Target, a Rieske domain-containing protein from Cytophagales (possibly one domain of it): MTRQNFLKTCGATCLGAISLSTLLSSCKSVYYAQMPLLKGNTIEVSRKEFEIVSKKGDVTLRPFVLVEVKGQSFPIYLYRRSDTDYSAVLMKCSHQGNELNAHDGHLTCPAHGSEYDATGKVLEGPAEKSLTAYRVTADPQTIIIHIA

Starting antibody Fv: VH: QVQLQQSDAELVKPGASVKISCKASGYTFSSDTLHWVKQKPEQGLEWIGYIDPDNGFLKYNEKFKGKATLTADKSSSTAYMQLNSLTSEDSAVYFCKMLGRSYWGQGTTLTVSS VL: DIVMTQSQKFMSTSLGNRVSVTCKASQNIDIFVAWFQQKPGQSPKTLIYSAKNRASGVPDRFTGSGSGTDFTLTINNVQSEDLAEYFCQQRYELPFTFGGGTKLEIK

Structure prediction before any mutation:
Amino acid sequence: MTRQNFLKTCGATCLGAISLSTLLSSCKSVYYAQMPLLKGNTIEVSRKEFEIVSKKGDVTLRPFVLVEVKGQSFPIYLYRRSDTDYSAVLMKCSHQGNELNAHDGHLTCPAHGSEYDATGKVLEGPAEKSLTAYRVTADPQTIIIHIA
Amino acid sequence: QVQLQQSDAELVKPGASVKISCKASGYTFSSDTLHWVKQKPEQGLEWIGYIDPDNGFLKYNEKFKGKATLTADKSSSTAYMQLNSLTSEDSAVYFCKMLGRSYWGQGTTLTVSS
Amino acid sequence: DIVMTQSQKFMSTSLGNRVSVTCKASQNIDIFVAWFQQKPGQSPKTLIYSAKNRASGVPDRFTGSGSGTDFTLTINNVQSEDLAEYFCQQRYELPFTFGGGTKLEIK
Repeated sequence: MTRQNFLKTCGATCLGAISLSTLLSSCKSVYYAQMPLLKGNTIEVSRKEFEIVSKKGDVTLRPFVLVEVKGQSFPIYLYRRSDTDYSAVLMKCSHQGNELNAHDGHLTCPAHGSEYDATGKVLEGPAEKSLTAYRVTADPQTIIIHIA
Repeated sequence: QVQLQQSDAELVKPGASVKISCKASGYTFSSDTLHWVKQKPEQGLEWIGYIDPDNGFLKYNEKFKGKATLTADKSSSTAYMQLNSLTSEDSAVYFCKMLGRSYWGQGTTLTVSS
Repeated sequence: DIVMTQSQKFMSTSLGNRVSVTCKASQNIDIFVAWFQQKPGQSPKTLIYSAKNRASGVPDRFTGSGSGTDFTLTINNVQSEDLAEYFCQQRYELPFTFGGGTKLEIK
């Protein structure tokens, strides 16, 4: 626990009390869509934003991406259920408006411990209302988030 | 009074399937998610997954994909867990629970005996 | 998967004493831990959620604390009805995972 010369960032869990695989998992950051396109009342996101290509060329899919566009105070959590079925929720805690932390199928509020599923339904209080949700339409190439 | 009433204990042979029910009463069934938990004496508790009865959203612990299938019937306020291809490792007590209301069913004991 | 470790499998205490049940996460899970009590022959009962929040109907003598990787359930003024097994569970990310449990004996 005494590696005082090291950073206190994501790597703060690099103290010698945890395994290397656990440390690497702790340091993973969430993925933000690189090229979301705001078109009036819609945001277009390419399905390719979900693709992870390995060094061997294998493709796997992210379970979710975060979406930021001009005029939004909070990211949108875009969760992939299938190639044509997505959910999109605003990452603003419905209790007191804090920004949420995103995980696979689970959203957490660091302020008071509220928890939400990927569709924005409250799993644990003190929040009592669902997150703001957006309608999503999708085809195999393009996901469209309808913000009104 | 909120209650989660589970189906009776089952004694089954290896290779069979079983469907455990969890009937909710005393609240609006679709207002919370239903979680399933496995308990073996020496292995403790394992989270299997959940279903949101309102929208059908499902999440499984990867360990239980293919073993467990979660469903819900809003008209009867009942959640179900089907366990397939049973082996002795599936012998356990299975609980349903509500997360946001912190209620647990009474448990269903499954015994898989050859 | 996040591993939750309860290093003390068994504990003994006397009525009125204070005991602490510990739980260590394999990574930082912020405050997203719950504590459950399971009395012999019964289903588990939620005691604490989000590290420190008591569930409805849980006596004040049960308190939760900690954040990051180290979490504690403290039982003050232990009563005879506190004879149970106590489990932690992380709710930071799926799959949710439980600690191995700590059995408390009241002498």

The site spans target strand residues, including Y79, H103, H106, T108, G113 and E115, and loops carrying D104, D117 and K121 to E124. At the start, VH faces Y79, D104 and the stretch from D117 to L123, while VL covers H103 to E115 and reaches E124.

All structures and binding effects here come from a prediction model, not from experiments. Numbering runs sequentially along each chain. Antibody residues are marked VH or VL, and unmarked residues belong to the target. Each mutant is built on and compared with the template, the best design so far.

## Mutant 1: VH D32Y

VH D32Y leaves predicted binding about the same. This CDR-H1 aspartate hydrogen bonds to K121 through its backbone, whereas the tyrosine makes no lasting contact. The salt bridge from VL R91 to E124 also goes. Neither interaction seems essential, and the template stays.

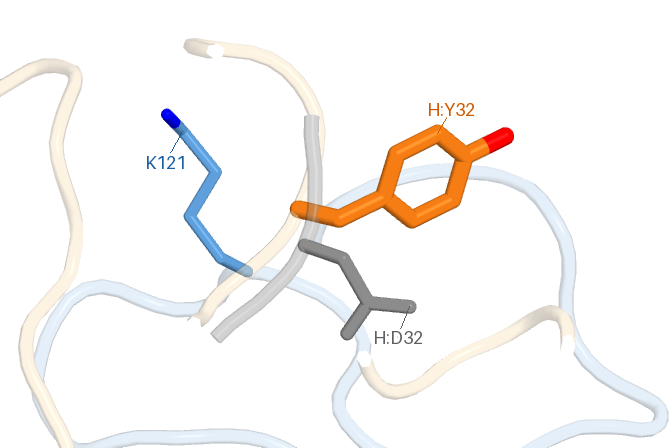
VH D32Y near target K121, with the old side chain in gray, the new one in orange and target residues in blue. In every panel, a dashed line is a polar contact in that particular model; a bond that most other predictions lack is treated as absent in the text.

## Mutant 2: VH G56V

With VH G56V, the model finds binding about as likely as before. Neither glycine nor valine at this CDR-H2 position holds a contact with the target, so the added bulk apparently has nothing to grip. The mutation is not kept.

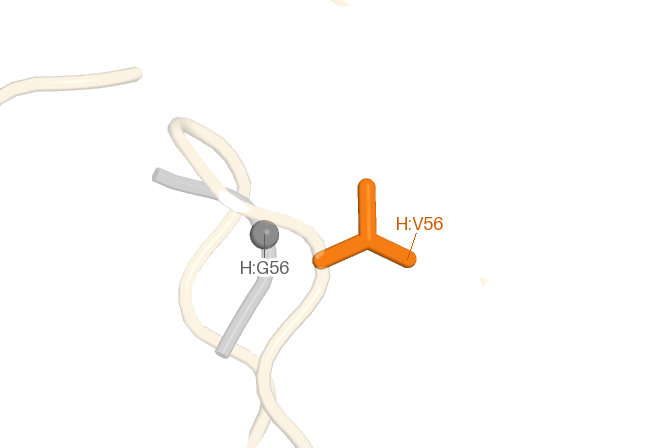
VH G56V, with no target residue close enough to be drawn.

## Mutant 3: VL F32Y

VL F32Y is a far poorer predicted binder. The CDR-L1 phenylalanine rests against T108, G113 and E115, and with tyrosine the model cannot place the antibody reliably. The only addition is a hydroxyl, which suggests that this patch has trouble accommodating a polar tip on a rigid ring. The phenylalanine stays.

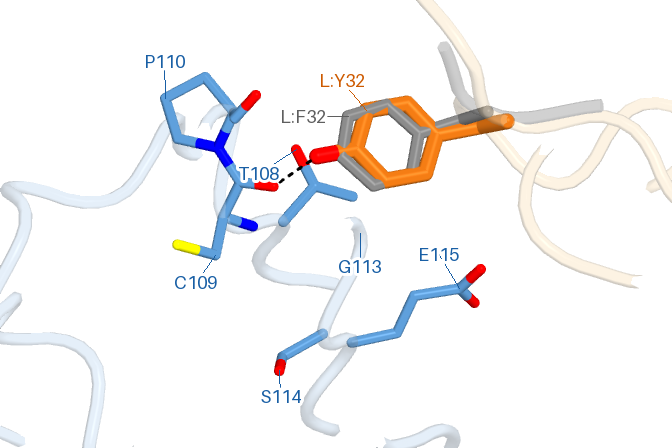
VL F32Y beside target T108, C109, P110, G113, S114 and E115.

## Mutant 4: VH L34I + VH G100K

For VH L34I + VH G100K, predicted binding is stronger. VH position 34 makes no sustained contact with either side chain. In CDR-H3, the glycine grazes L123 and E124, and the lysine extends that light contact to V122. VL L94 also gains contact with H106.

A positive charge near E124 could help, but no salt bridge appears and neither mutation is tested alone. Both enter the template.

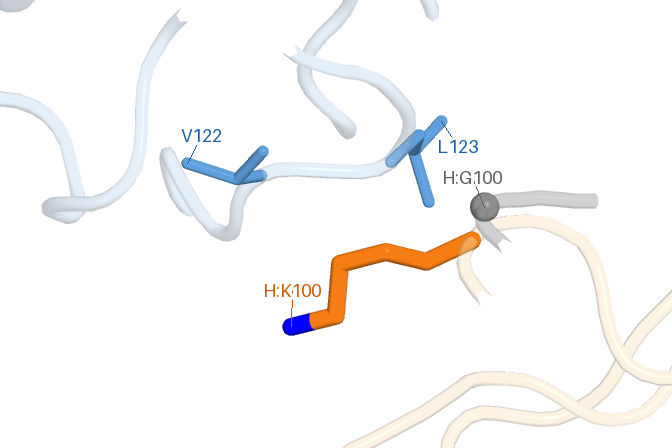
VH G100K beside target V122 and L123.

## Mutant 5: VL S50H + VL R91K

VL S50H + VL R91K is much less likely to bind, by the model, which finds no dependable binding arrangement. In the template, VL S50 in CDR-L2 hydrogen bonds to the G113 backbone. VL R91 in CDR-L3 forms salt bridges with E115 and E124, and its backbone hydrogen bonds to H106.

Histidine may be too bulky for the serine's place, and lysine keeps the charge but lacks arginine's broad hydrogen-bonding head. Either could be responsible, and both are dropped.

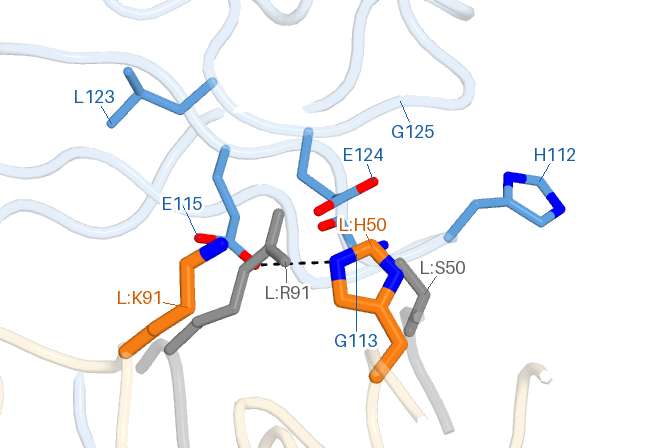
VL R91K and VL S50H with target H112, G113, E115, L123, E124 and G125.

## Mutant 6: VL F96H

VL F96H weakens predicted binding. The CDR-L3 phenylalanine lies against H106, a contact the smaller, more polar histidine does not hold. VL S50 also loses its bond to G113, and VL R91 lets go of E115. A new salt bridge from VH D54 to K121 does not make up for this. The phenyl ring probably helps seat VL as a whole, and it stays.

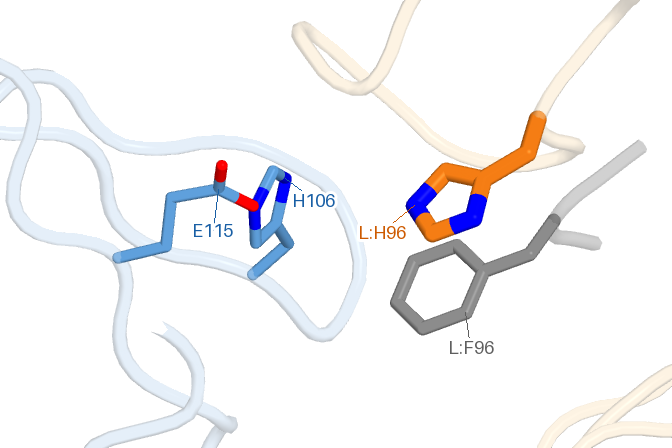
VL F96H near target H106 and E115.

## Mutant 7: VH D32E + VL R91L

Predicted binding is far weaker with VH D32E + VL R91L, and the model settles on no trustworthy complex. VH D32 only brushes K121 in this template, and replacing it earlier made little difference. Suspicion therefore falls on VL R91L, since leucine cannot pair with E115 or E124. That remains an inference, because the arginine is again changed alongside another residue. The template is unchanged.

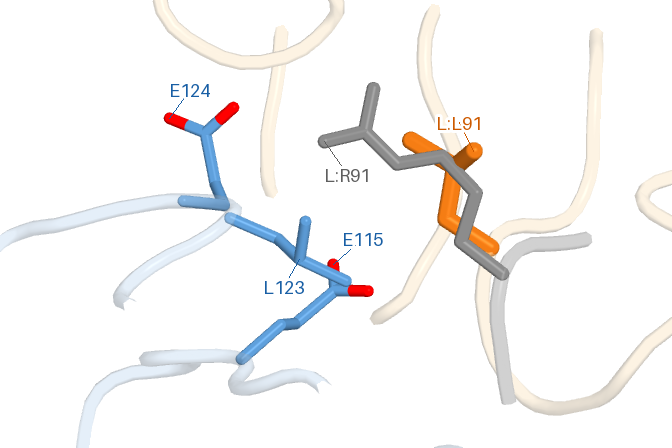
VL R91L with target E115, L123 and E124.

## Mutant 8: VH N55L + VL F32Q

VH N55L + VL F32Q is about as good a predicted binder as the template. In CDR-H2, leucine turns the asparagine's glancing contact with T119 into a firmer one. The VL glutamine keeps T108 and G113 but gives up the ring's contacts with C109, P110 and E115. Elsewhere, VL D30 gains a hydrogen bond to N101 and VL L94 leaves H106.

Gains and losses may cancel, or flexible glutamine may simply fit where tyrosine cannot. Neither mutation is kept.

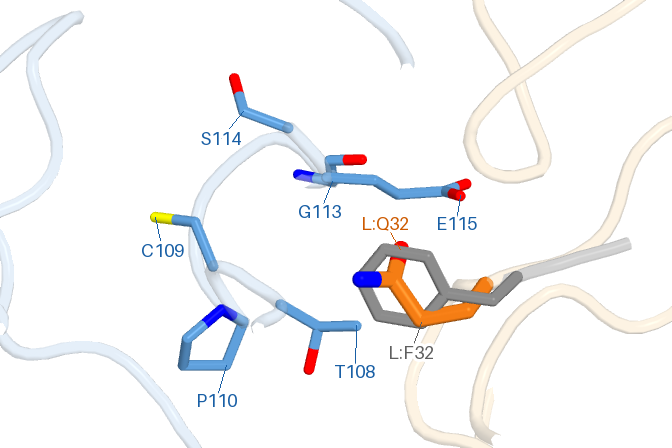
VL F32Q beside target T108, C109, P110, G113, S114 and E115.

## Mutant 9: VH K59N + VL S50T

By the model, VH K59N + VL S50T is less likely to bind. In CDR-H2, asparagine preserves the lysine's hydrogen bond to Y79 but loses its salt bridge with D104. The VL threonine loses the serine's bond to the G113 backbone, perhaps because its methyl group gets in the way. VL F32 also slips off C109 and P110, and VL L94 off H106. Each mutation removes a polar interaction, so the blame cannot be assigned, and both are discarded.

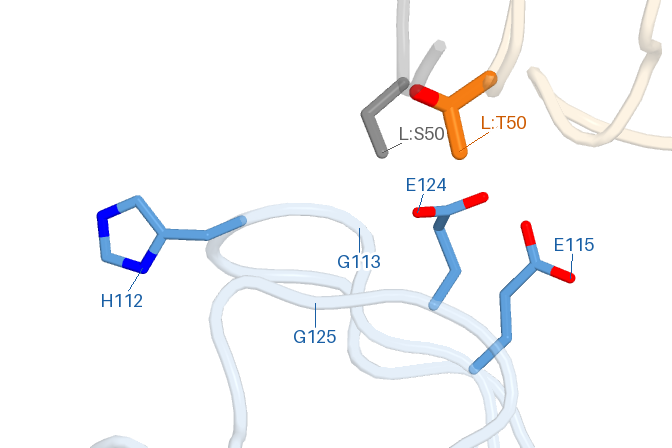
VL S50T near target H112, G113, E115, E124 and G125.

## Mutant 10: VH R101K + VL F32Y

VH R101K + VL F32Y makes a much poorer predicted binder. VH position 101 in CDR-H3 has no stable contact before or after. The VL tyrosine keeps T108 and G113 and hydrogen bonds to the C109 backbone, but loses the ring's packing with C109, P110 and E115. VH Y50 gains contact with D117, and VH K100 with V122.

Mutant 3 makes the tyrosine the likely cause: a new hydrogen bond need not repay disturbed packing. The template stands.

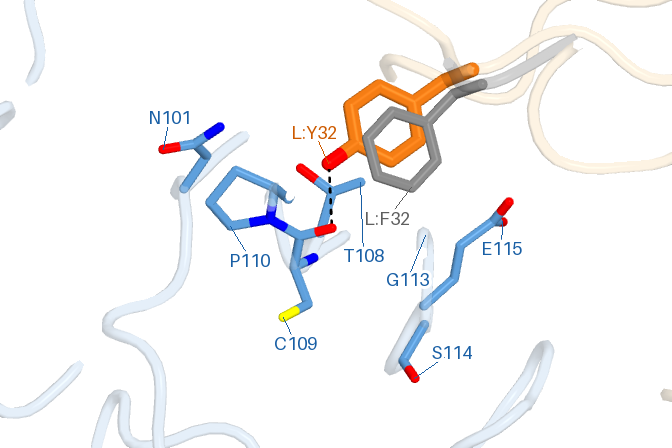
VL F32Y among target N101, T108, C109, P110, G113, S114 and E115.

## Mutant 11: VH K59R

VH K59R strengthens predicted binding. Arginine retains the hydrogen bond to Y79 and the salt bridge with D104, and adds a hydrogen bond to the D104 backbone. Its guanidinium group can serve several acceptors at once, which plausibly outweighs the contacts lost between VL F32 and C109 and between VL L94 and H106. This becomes the template.

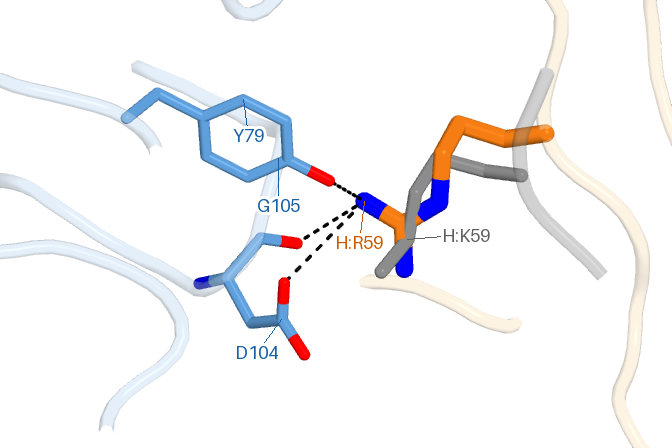
VH K59R with target Y79, D104 and G105.

## Mutant 12: VH D52S

VH D52S is more likely to bind, by the model. The CDR-H2 aspartate forms a salt bridge with K121 but also sits close to the negative charge of D117. Small, neutral serine only skims both. Relieving the repulsion appears to be worth more than the salt bridge, and the serine is carried forward.

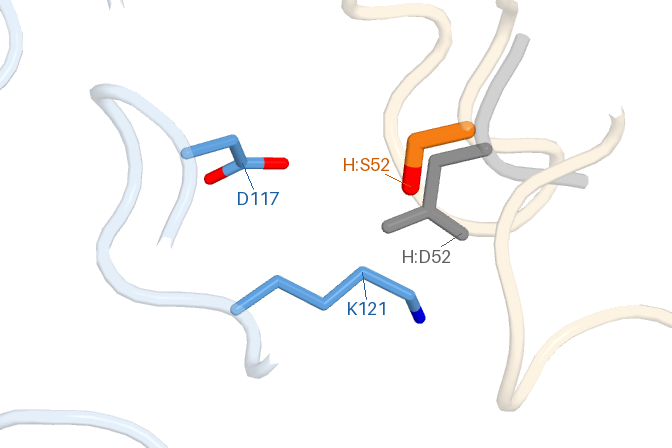
VH D52S near target D117 and K121.

## Mutant 13: VH L99G + VL Y49A

The double mutant VH L99G + VL Y49A is a better predicted binder. The CDR-H3 leucine presses against L123, which glycine hardly reaches. At the VL framework position, alanine keeps the tyrosine's contact with E124, and neighboring VL S50 nestles against G113. Meanwhile, VH S30 loses its backbone bond to K121, VL R91 its salt bridge with E124, and VL L94 its contact with G105.

These contacts do not explain the gain well. Removing bulk may let the L123 and E124 loop settle more comfortably, but neither mutation can be credited alone. Both join the template.

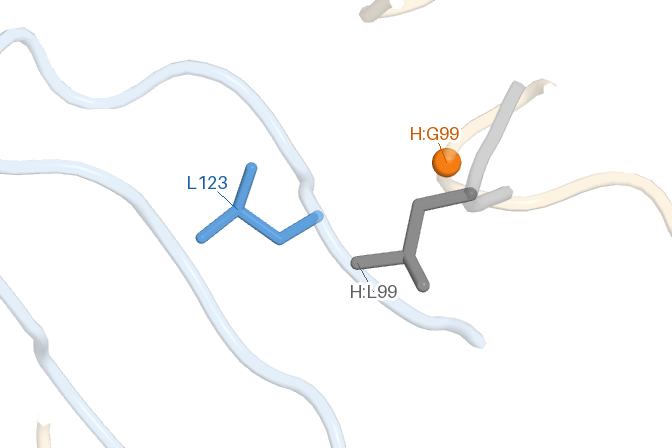
VH L99G beside target L123.

## Mutant 14: VH F57L

Predicted binding hardly moves with VH F57L. The CDR-H2 phenylalanine covers Y79, D117, A118 and T119, while leucine touches R81 and D117. VH N55 gains a backbone hydrogen bond to R81 and VL F32 regains C109, but VH Y50 loses D117. The patch seems to accept either hydrophobic side chain, and the template keeps phenylalanine.

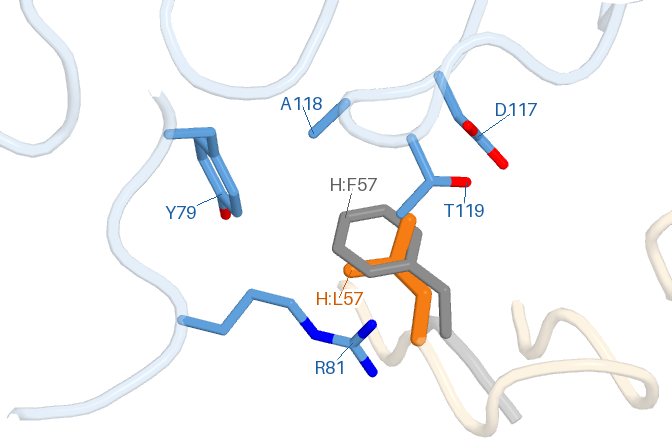
VH F57L against target Y79, R81, D117, A118 and T119.

## Mutant 15: VL A49S + VL S50D

VL A49S + VL S50D gives weaker predicted binding. Serine at VL position 49 touches E124 less than alanine does. The aspartate still lies against G113, but loses the hydrogen bond to its backbone and brings a negative charge close to E115 and E124. Repulsion and the missing bond are the likeliest causes, though the pair is not separated. Neither is kept.

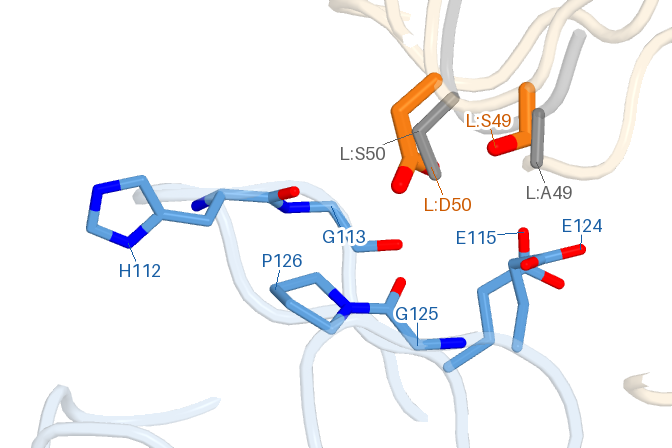
VL S50D and VL A49S near target H112, G113, E115, E124, G125 and P126.

## Mutant 16: VL D30E

VL D30E makes no appreciable difference to predicted binding. The CDR-L1 aspartate grazes P110, and the longer glutamate also brushes N101 without forming a firm interaction. This looks like the rim of the interface, and the template stays.

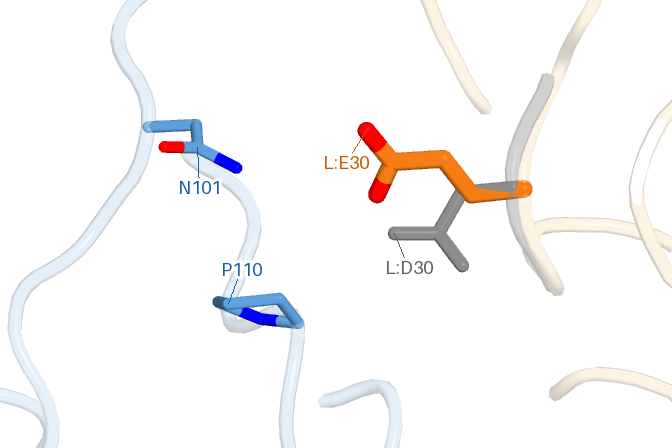
VL D30E near target N101 and P110.

## The resulting design

The best design overall is mutant 13, which carries VH L34I + D52S + K59R + L99G + G100K and VL Y49A. It is a far better predicted binder than the start, with a confidently modelled interface.

Its sequence: VH: QVQLQQSDAELVKPGASVKISCKASGYTFSSDTIHWVKQKPEQGLEWIGYISPDNGFLRYNEKFKGKATLTADKSSSTAYMQLNSLTSEDSAVYFCKMGKRSYWGQGTTLTVSS VL: DIVMTQSQKFMSTSLGNRVSVTCKASQNIDIFVAWFQQKPGQSPKTLIASAKNRASGVPDRFTGSGSGTDFTLTINNVQSEDLAEYFCQQRYELPFTFGGGTKLEIK

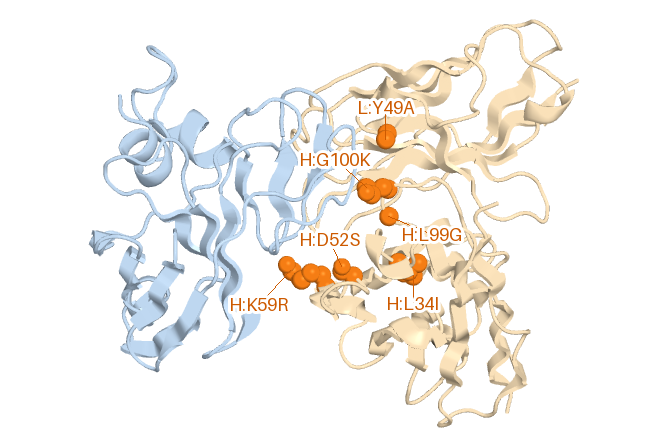
The whole final complex, with the target in pale blue, the antibody in pale orange and side chains that differ from the start as orange spheres.

## What this target wants

In VL, the predictions favor arginine at position 91 to pair with E115, phenylalanine at 96 against H106, and serine at 50 to bond with the G113 backbone. Every mutant changing one of these fares worse, though only VL F96 is tested alone. VL position 32 suits phenylalanine over T108 and G113, with glutamine tolerated in one pairing.

In VH, they favor arginine at position 59 to engage Y79 and D104, a small neutral residue at 52 beside D117, and a hydrophobic one at 57. Around V122 to E124, the preferred combination is lysine at VH 100 with little bulk at VH 99 and VL 49, although each arrives as part of a pair.

The predictions argue against acidic side chains next to D117, E115 or E124, tyrosine at VL 32, histidine at VL 96, and anything larger than serine at VL 50. The single changes tried at VH 32, VH 56 and VL 30 offer no predicted gain.